Nanobody substitutions against a Micrococcaceae phosphoglycerate mutase family protein

The site on this Micrococcaceae phosphoglycerate mutase family protein posed a mixed chemical problem. Arginines and acidic residues lay among tryptophans and leucines, so a binder had to accommodate both charges while covering nonpolar surface. Every structure and effect reported here came from prediction, and none was measured.

Target sequence: MTLTFVRHGLCKETREARFGADGPLDRSSAPRAPLSGARQALISPTMICRDSAAALGLGPHVVAGPSPADYGTWRGLTLSEVPPSELDQWRRDPGFVGHGGESIFALIDRTVEWLRSLPADEDLVVVTHSENIRASVAAATGGVEQYWTGGPRQLRPFEAYAIDLPLTLRT

Starting nanobody sequence: QVQLQESGGGLVQAGGSLRLSCKASGIPLSRNFMTWYRQAPGKERELVALILPDDEPNTVDSVKGRFTISRDNVQNTVYLEMNNLKPEDTAVYYCNADRPGSTKEYWGQGTQVTVSS

Predicted starting complex, target first:
Amino acid sequence: MTLTFVRHGLCKETREARFGADGPLDRSSAPRAPLSGARQALISPTMICRDSAAALGLGPHVVAGPSPADYGTWRGLTLSEVPPSELDQWRRDPGFVGHGGESIFALIDRTVEWLRSLPADEDLVVVTHSENIRASVAAATGGVEQYWTGGPRQLRPFEAYAIDLPLTLRT
Amino acid sequence: QVQLQESGGGLVQAGGSLRLSCKASGIPLSRNFMTWYRQAPGKERELVALILPDDEPNTVDSVKGRFTISRDNVQNTVYLEMNNLKPEDTAVYYCNADRPGSTKEYWGQGTQVTVSS
Repeated sequence: MTLTFVRHGLCKETREARFGADGPLDRSSAPRAPLSGARQALISPTMICRDSAAALGLGPHVVAGPSPADYGTWRGLTLSEVPPSELDQWRRDPGFVGHGGESIFALIDRTVEWLRSLPADEDLVVVTHSENIRASVAAATGGVEQYWTGGPRQLRPFEAYAIDLPLTLRT
Repeated sequence: QVQLQESGGGLVQAGGSLRLSCKASGIPLSRNFMTWYRQAPGKERELVALILPDDEPNTVDSVKGRFTISRDNVQNTVYLEMNNLKPEDTAVYYCNADRPGSTKEYWGQGTQVTVSS
């Protein structure tokens, strides 16, 4: 089973580099032509993912993609607004919860459960957030160390990245 | 044996542009958080820009729209493109590499940027 992730497009908050960014798609960031053919996609439950799927010409879609990370008190903050010591801990410690949201460990754990809930015999397209792609790679490879470095070297807005699910995650 | 070497600093008039480079040896930059910091005289060091290991760039509010961080994996170099420079941008700029899951981080020597009014 192959999952193809599509990174969502840009909105005002993503251009401002705010944690937990969401909002209406900046239409200027959309590809000039949609993907060929009407295809069903799973989307994360955010406005930017819904708008991005529509911009790609993806047909009927199901809100069954993973939720973005819960950044707690960091939500809406920029890098300069986050306490530097907390930012440093977050980068080094996947168990960090100082923002009152979810840790990277917790995100990976619920991503494992989400992956196990998927139809076993289908190749799927998923429109989602960068942290969900990172967590899915970590879940599929069995290693939290893969969260930051296991995925694509560069994943721009609207770019696709495919993974094959291991047998240990199939139902 | 890991070395980060900044270059491209200098004296520039207000409204001008500079491109800082941070060349690494001994590590691949694509596997690190790469950060530009700056420190003005008498002030604490402050974060300016960060690029994640997956090349997702982030900049702080005070330089948003004027500075751009990017990475060249072939040259193993991180850049800070600085446009519309202001006297308050005068500082020593430092490159930092921080490997995920490690307590080790690496610093460059710093490069001086001076913006005259």

Numbering ran sequentially along each chain rather than by an antibody scheme. All substitutions were in the nanobody.

1. D54K reversed the charge of CDR2 Asp54, which formed a salt bridge with target Arg134. The substitution was predicted to leave affinity about as it was, and was not kept. In a shifted pose, the lysine lay against target Thr149 and Pro152 and hydrogen-bonded to the backbone at Gly151 and Gln154. Binder Asp55 took over the bridge to Arg134, which probably offset the loss.

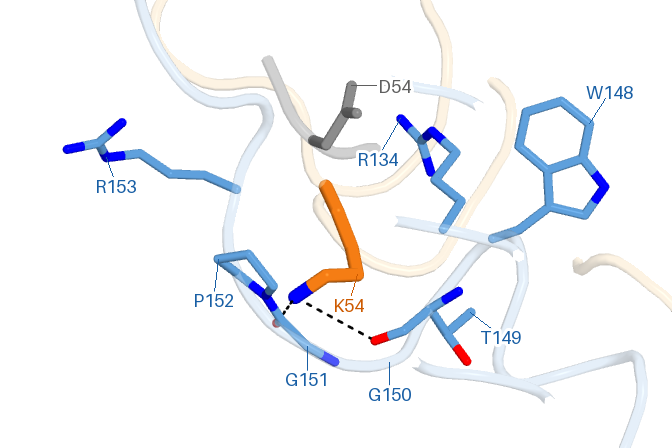
D54K near target Arg134, Thr149, Gly151 and Pro152, with the old side chain gray, the new one orange and target residues blue. In every panel, a dashed line is a polar contact in that particular model; the text goes by what most predictions agree on, which may be fewer bonds.

2. T59S removed a methyl group from CDR2 Thr59, which had no lasting contact with the target. Scoring suggested essentially unchanged binding, so threonine stayed. The serine only grazed target Ala17, apparently too peripheral a contact to matter.

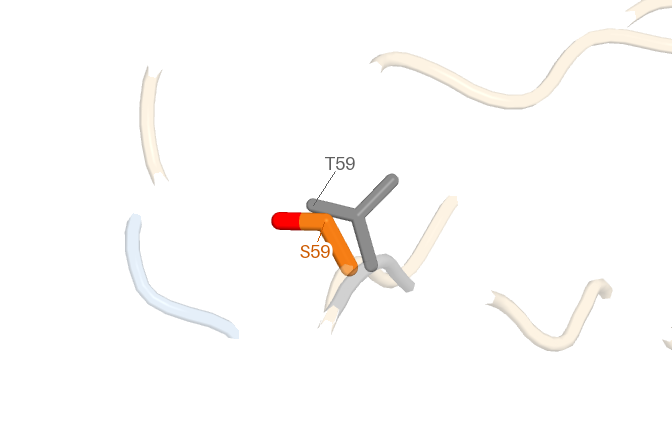
T59S, with no target residue close enough to draw.

3. K104R exchanged one positive side chain for another at CDR3 Lys104, which also lacked a stable contact. The modelled variant performed on a par with the running best and was set aside. Arginine found no partner either. Some packing appeared elsewhere, including binder Leu52 against target Trp90, without a net benefit.

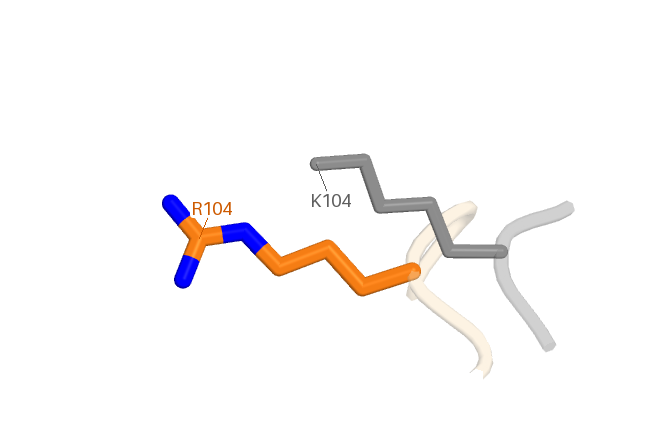
K104R, with no target residue within drawing range.

4. P53H put an imidazole in place of CDR2 Pro53, which rested on target Trp148. The computed outcome was strongly negative for binding, and proline was retained. The variant could not be placed reliably on the target. Histidine may have been too bulky, or the loop may have needed proline's backbone constraint.

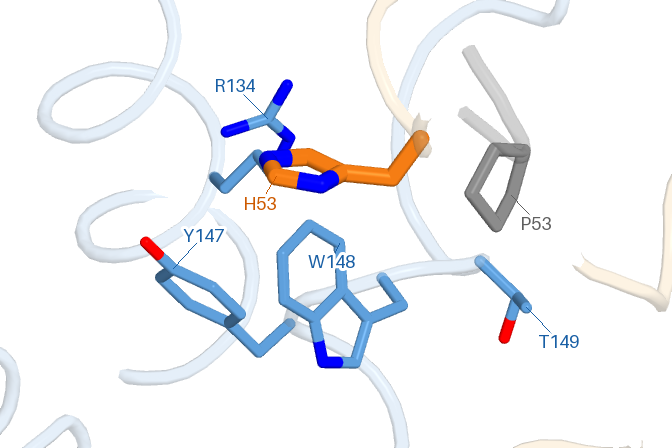
P53H laid onto the earlier design's pose, near target Arg134, Tyr147, Trp148 and Thr149.

5. L52Y introduced an aromatic ring at CDR2 Leu52, another residue lying against target Trp148. Predicted affinity improved greatly, and this became the running best. Tyrosine kept that contact and also reached target Trp90 and Arg134, plausibly because a broad ring suited both the indoles and the flat guanidinium group. Binder Phe33 also gained packing on Trp90, while the backbones of binder Pro53 and Gly101 hydrogen-bonded to target Arg153 and Arg92, respectively.

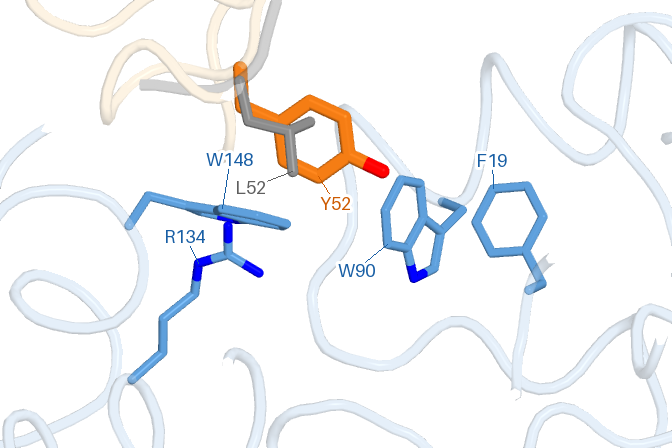
L52Y among target Phe19, Trp90, Arg134 and Trp148.

6. L50D placed a carboxylate at CDR2 Leu50, whose partner was target Leu79. Scoring suggested much poorer binding than the running best, and the substitution was dropped. No dependable binding geometry emerged. Aspartate probably gave up a hydrophobic contact while forcing a charge against nonpolar surface.

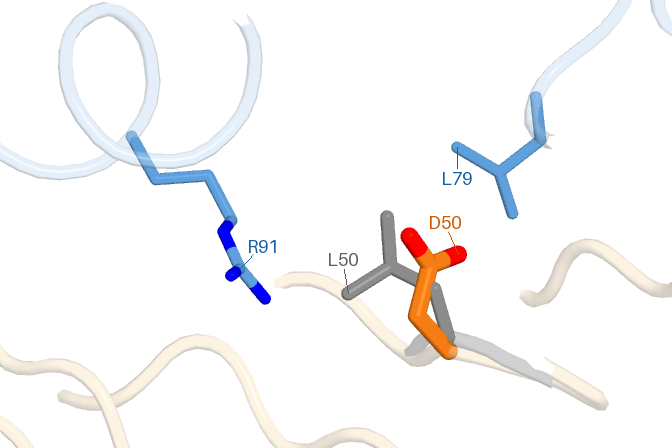
L50D superimposed on the earlier design's pose, beside target Leu79 and Arg91.

7. P53F brought a large nonpolar ring to binder Pro53, which now touched target Trp148 and bonded through its backbone to Arg153. The variant was predicted to perform far worse than the running best and was discarded. Its placement was uncertain, as with histidine. Since polar and nonpolar rings fared alike, size or loop shape seemed a likelier cause than polarity.

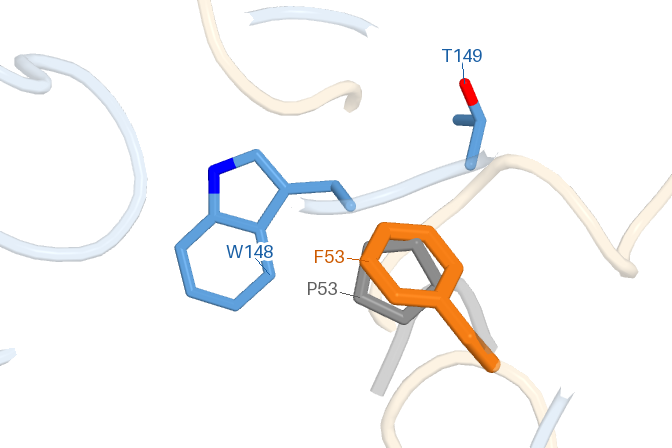
P53F next to target Trp148 and Thr149.

8. T35W greatly enlarged CDR1 Thr35, which hydrogen-bonded to target Arg91. Relative to the running best, the computed effect on binding was heavily negative, so threonine remained. No trustworthy complex was obtained. The indole removed the hydroxyl and probably crowded the space that the arginine occupied.

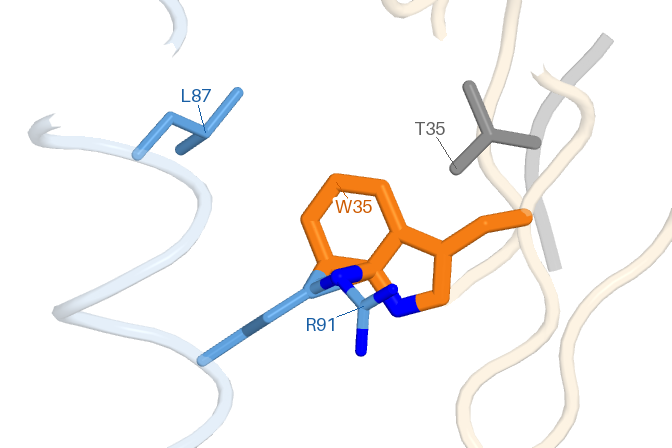
T35W beside target Leu87 and Arg91.

9. E56Q neutralized CDR2 Glu56, then in a salt bridge with target Arg7. Expected affinity stayed about the same, and the substitution was not adopted. Glutamine instead lay against target Gln154 and hydrogen-bonded to the Leu155 backbone, while binder Pro53 lost its bond to target Arg153. The gains and losses appeared to balance.

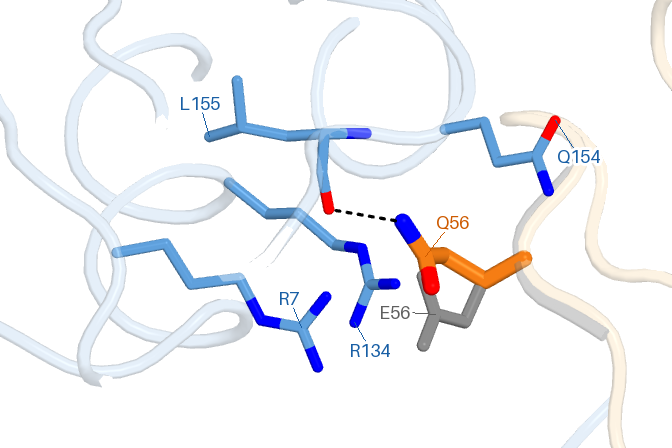
E56Q with target Arg7, Arg134, Gln154 and Leu155.

10. L50P substituted proline for binder Leu50, still in contact with target Leu79. Scoring pointed to far poorer binding, and leucine was kept. Again the model offered no credible arrangement. Both aspartate and proline lacked leucine's nonpolar reach, which could explain the two results, though proline may also have distorted the backbone.

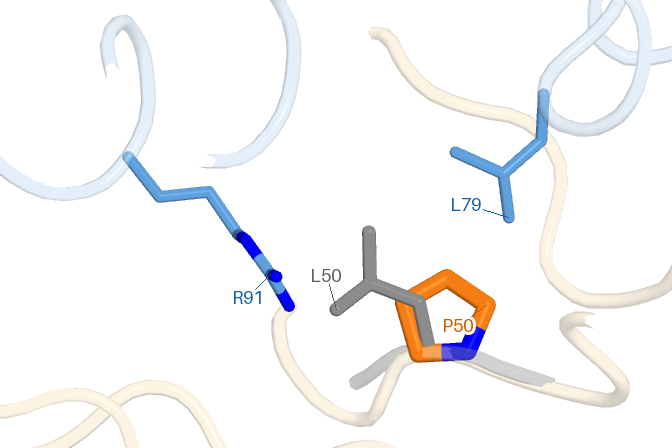
L50P overlaid on the earlier design's pose, near target Leu79 and Arg91.

11. D98V removed the charge of CDR3 Asp98, which formed salt bridges with target Arg91 and Arg92 but also sat close to target Asp88. The valine form was predicted to perform better than the running best and replaced it. Valine packed against both arginines. New hydrogen bonds linked binder Asn96 to Arg91, the binder Thr103 backbone to Arg92, and the binder Ser30 backbone to target Arg153. These, with relief of the repulsion from Asp88, probably outweighed the lost bridges.

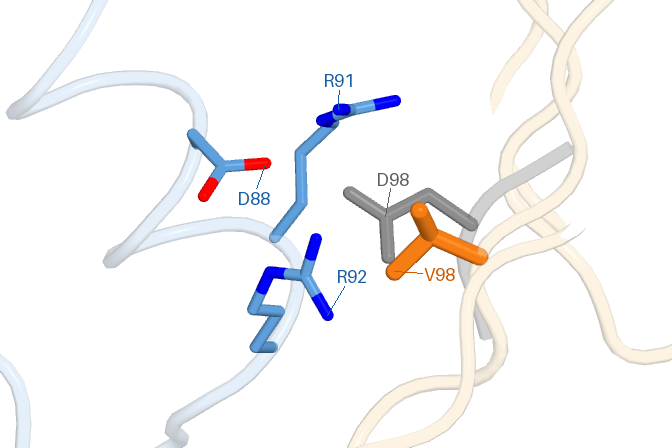
D98V facing target Asp88, Arg91 and Arg92.

12. T103D added a negative charge at CDR3 Thr103, whose backbone bonded to target Arg92. The computed outcome was positive for binding, and the substitution was carried forward. Yet aspartate only brushed Arg92. The new contacts were distant, joining binder Asn58 to the target Ala17 backbone and binder Asp61 to target Ser80. Longer-range attraction to the arginine was possible, but the local contacts did not explain the gain.

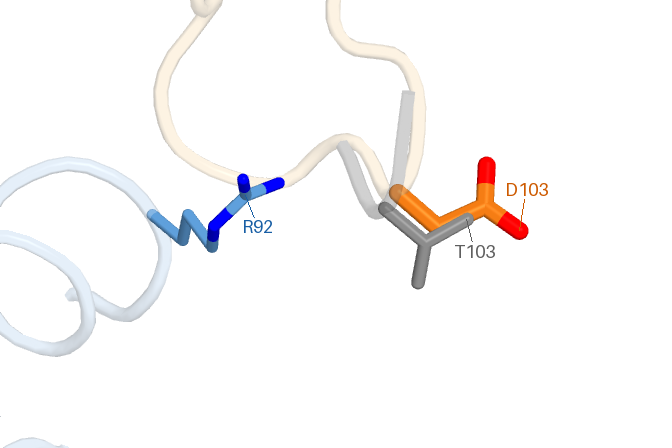
T103D near target Arg92.

13. E105K reversed the charge of CDR3 Glu105, which packed and formed a salt bridge with target Arg92 while lying near target Asp88. Predicted affinity weakened, and glutamate stayed. Lysine paired with Asp88 and still touched Arg92, but now set like charges together there. Binder Tyr52, Asn58 and Asp61 also lost contacts with target Arg134, Ala17 and Thr78, respectively. Here, pairing with Arg92 seemed worth more than pairing with Asp88.

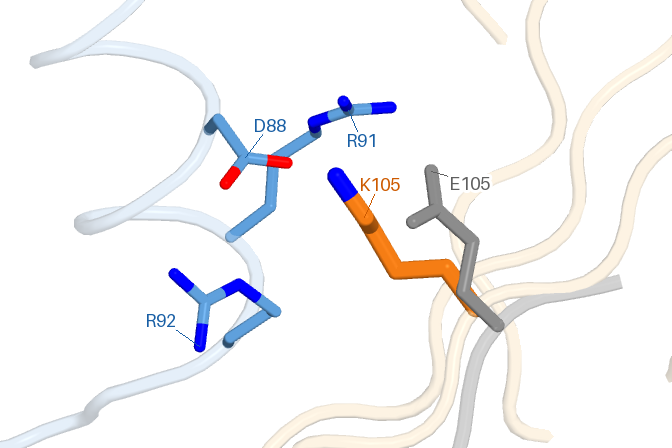
E105K with target Asp88, Arg91 and Arg92.

14. D55V made a nonpolar residue of CDR2 Asp55, which formed a salt bridge with target Arg153. Scoring suggested much poorer binding, and the variant was not taken further. Valine scarcely reached target Arg153 and Gln154. The backbone bonds from binder Ser30 and Pro53 to Arg153 disappeared, as did binder Tyr52's packing on target Arg134. The aspartate had probably held Arg153 in place for its other partners.

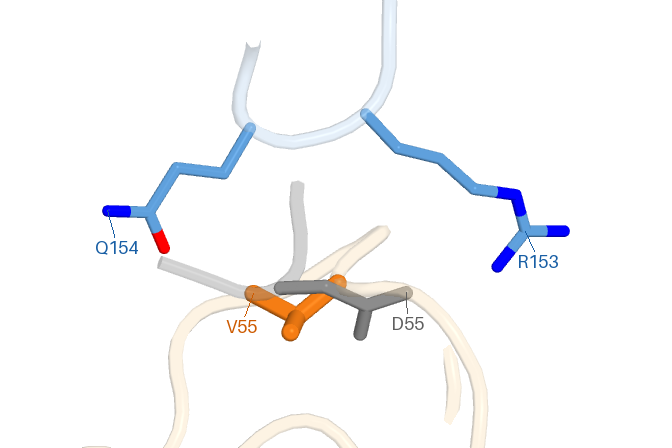
D55V beside target Arg153 and Gln154.

15. G101Q added a side chain to CDR3 Gly101, which shared a backbone-to-backbone hydrogen bond with target Arg92. In the prediction, this form performed worse than the running best and was not retained. Glutamine preserved the bond and added packing on target Pro94, but binder Tyr52, Asn58 and Val60 lost contacts with target Arg134, Ala17 and Leu79, respectively. The local contacts gave no clear reason, though the side chain may have nudged the whole nanobody.

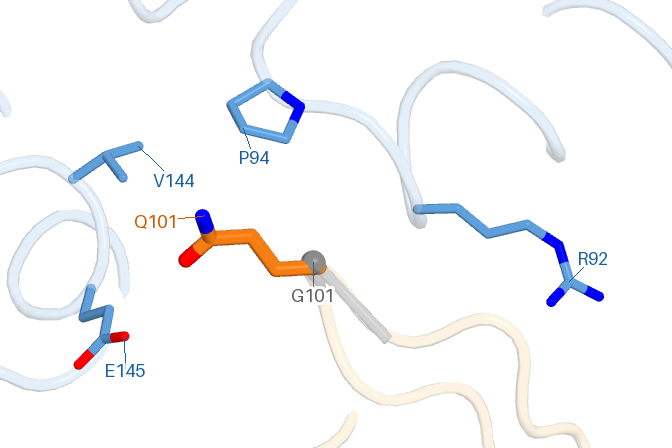
G101Q near target Arg92, Pro94, Val144 and Glu145.

The best design overall was L52Y/D98V/T103D. It was predicted to bind far better than the starting nanobody, with a confidently modelled interface.

Final sequence: QVQLQESGGGLVQAGGSLRLSCKASGIPLSRNFMTWYRQAPGKERELVALIYPDDEPNTVDSVKGRFTISRDNVQNTVYLEMNNLKPEDTAVYYCNAVRPGSDKEYWGQGTQVTVSS

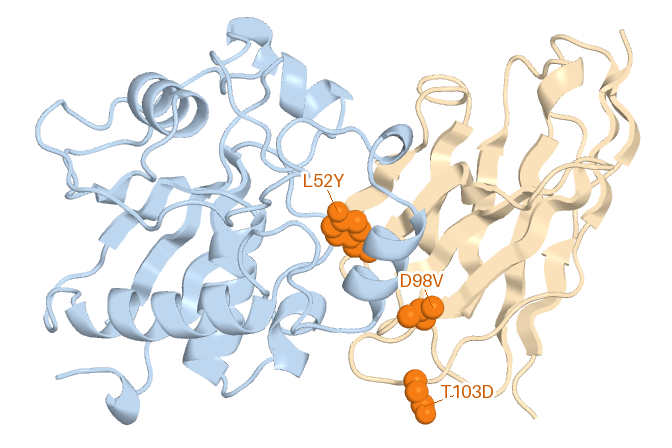
The final complex, with the target pale blue, the binder pale orange and side chains that differ from the start as orange spheres.

The predictions favored a nonpolar center with carefully placed charges around it. Target Trp90 and Trp148 were covered by binder Phe33, Tyr52, Pro53 and Pro100, with tyrosine clearly preferred to leucine at 52. Target Leu79 called for a nonpolar partner such as binder Leu50. Around target Arg91 and Arg92, the favored binder residues were a small hydrogen-bonding threonine at 35, valine at 98, glycine at 101 and, for less clear reasons, aspartate at 103.

Salt bridges differed in predicted value. Binder Asp55 opposite target Arg153 and binder Glu105 opposite target Arg92 were worth keeping, whereas the acids at binder positions 54 and 56 proved replaceable, and 59 and 104 tolerated conservative changes. The predictions argued against aromatic bulk at binder positions 35 and 53, aspartate or proline at 50, valine at 55, glutamine at 101 and lysine at 105.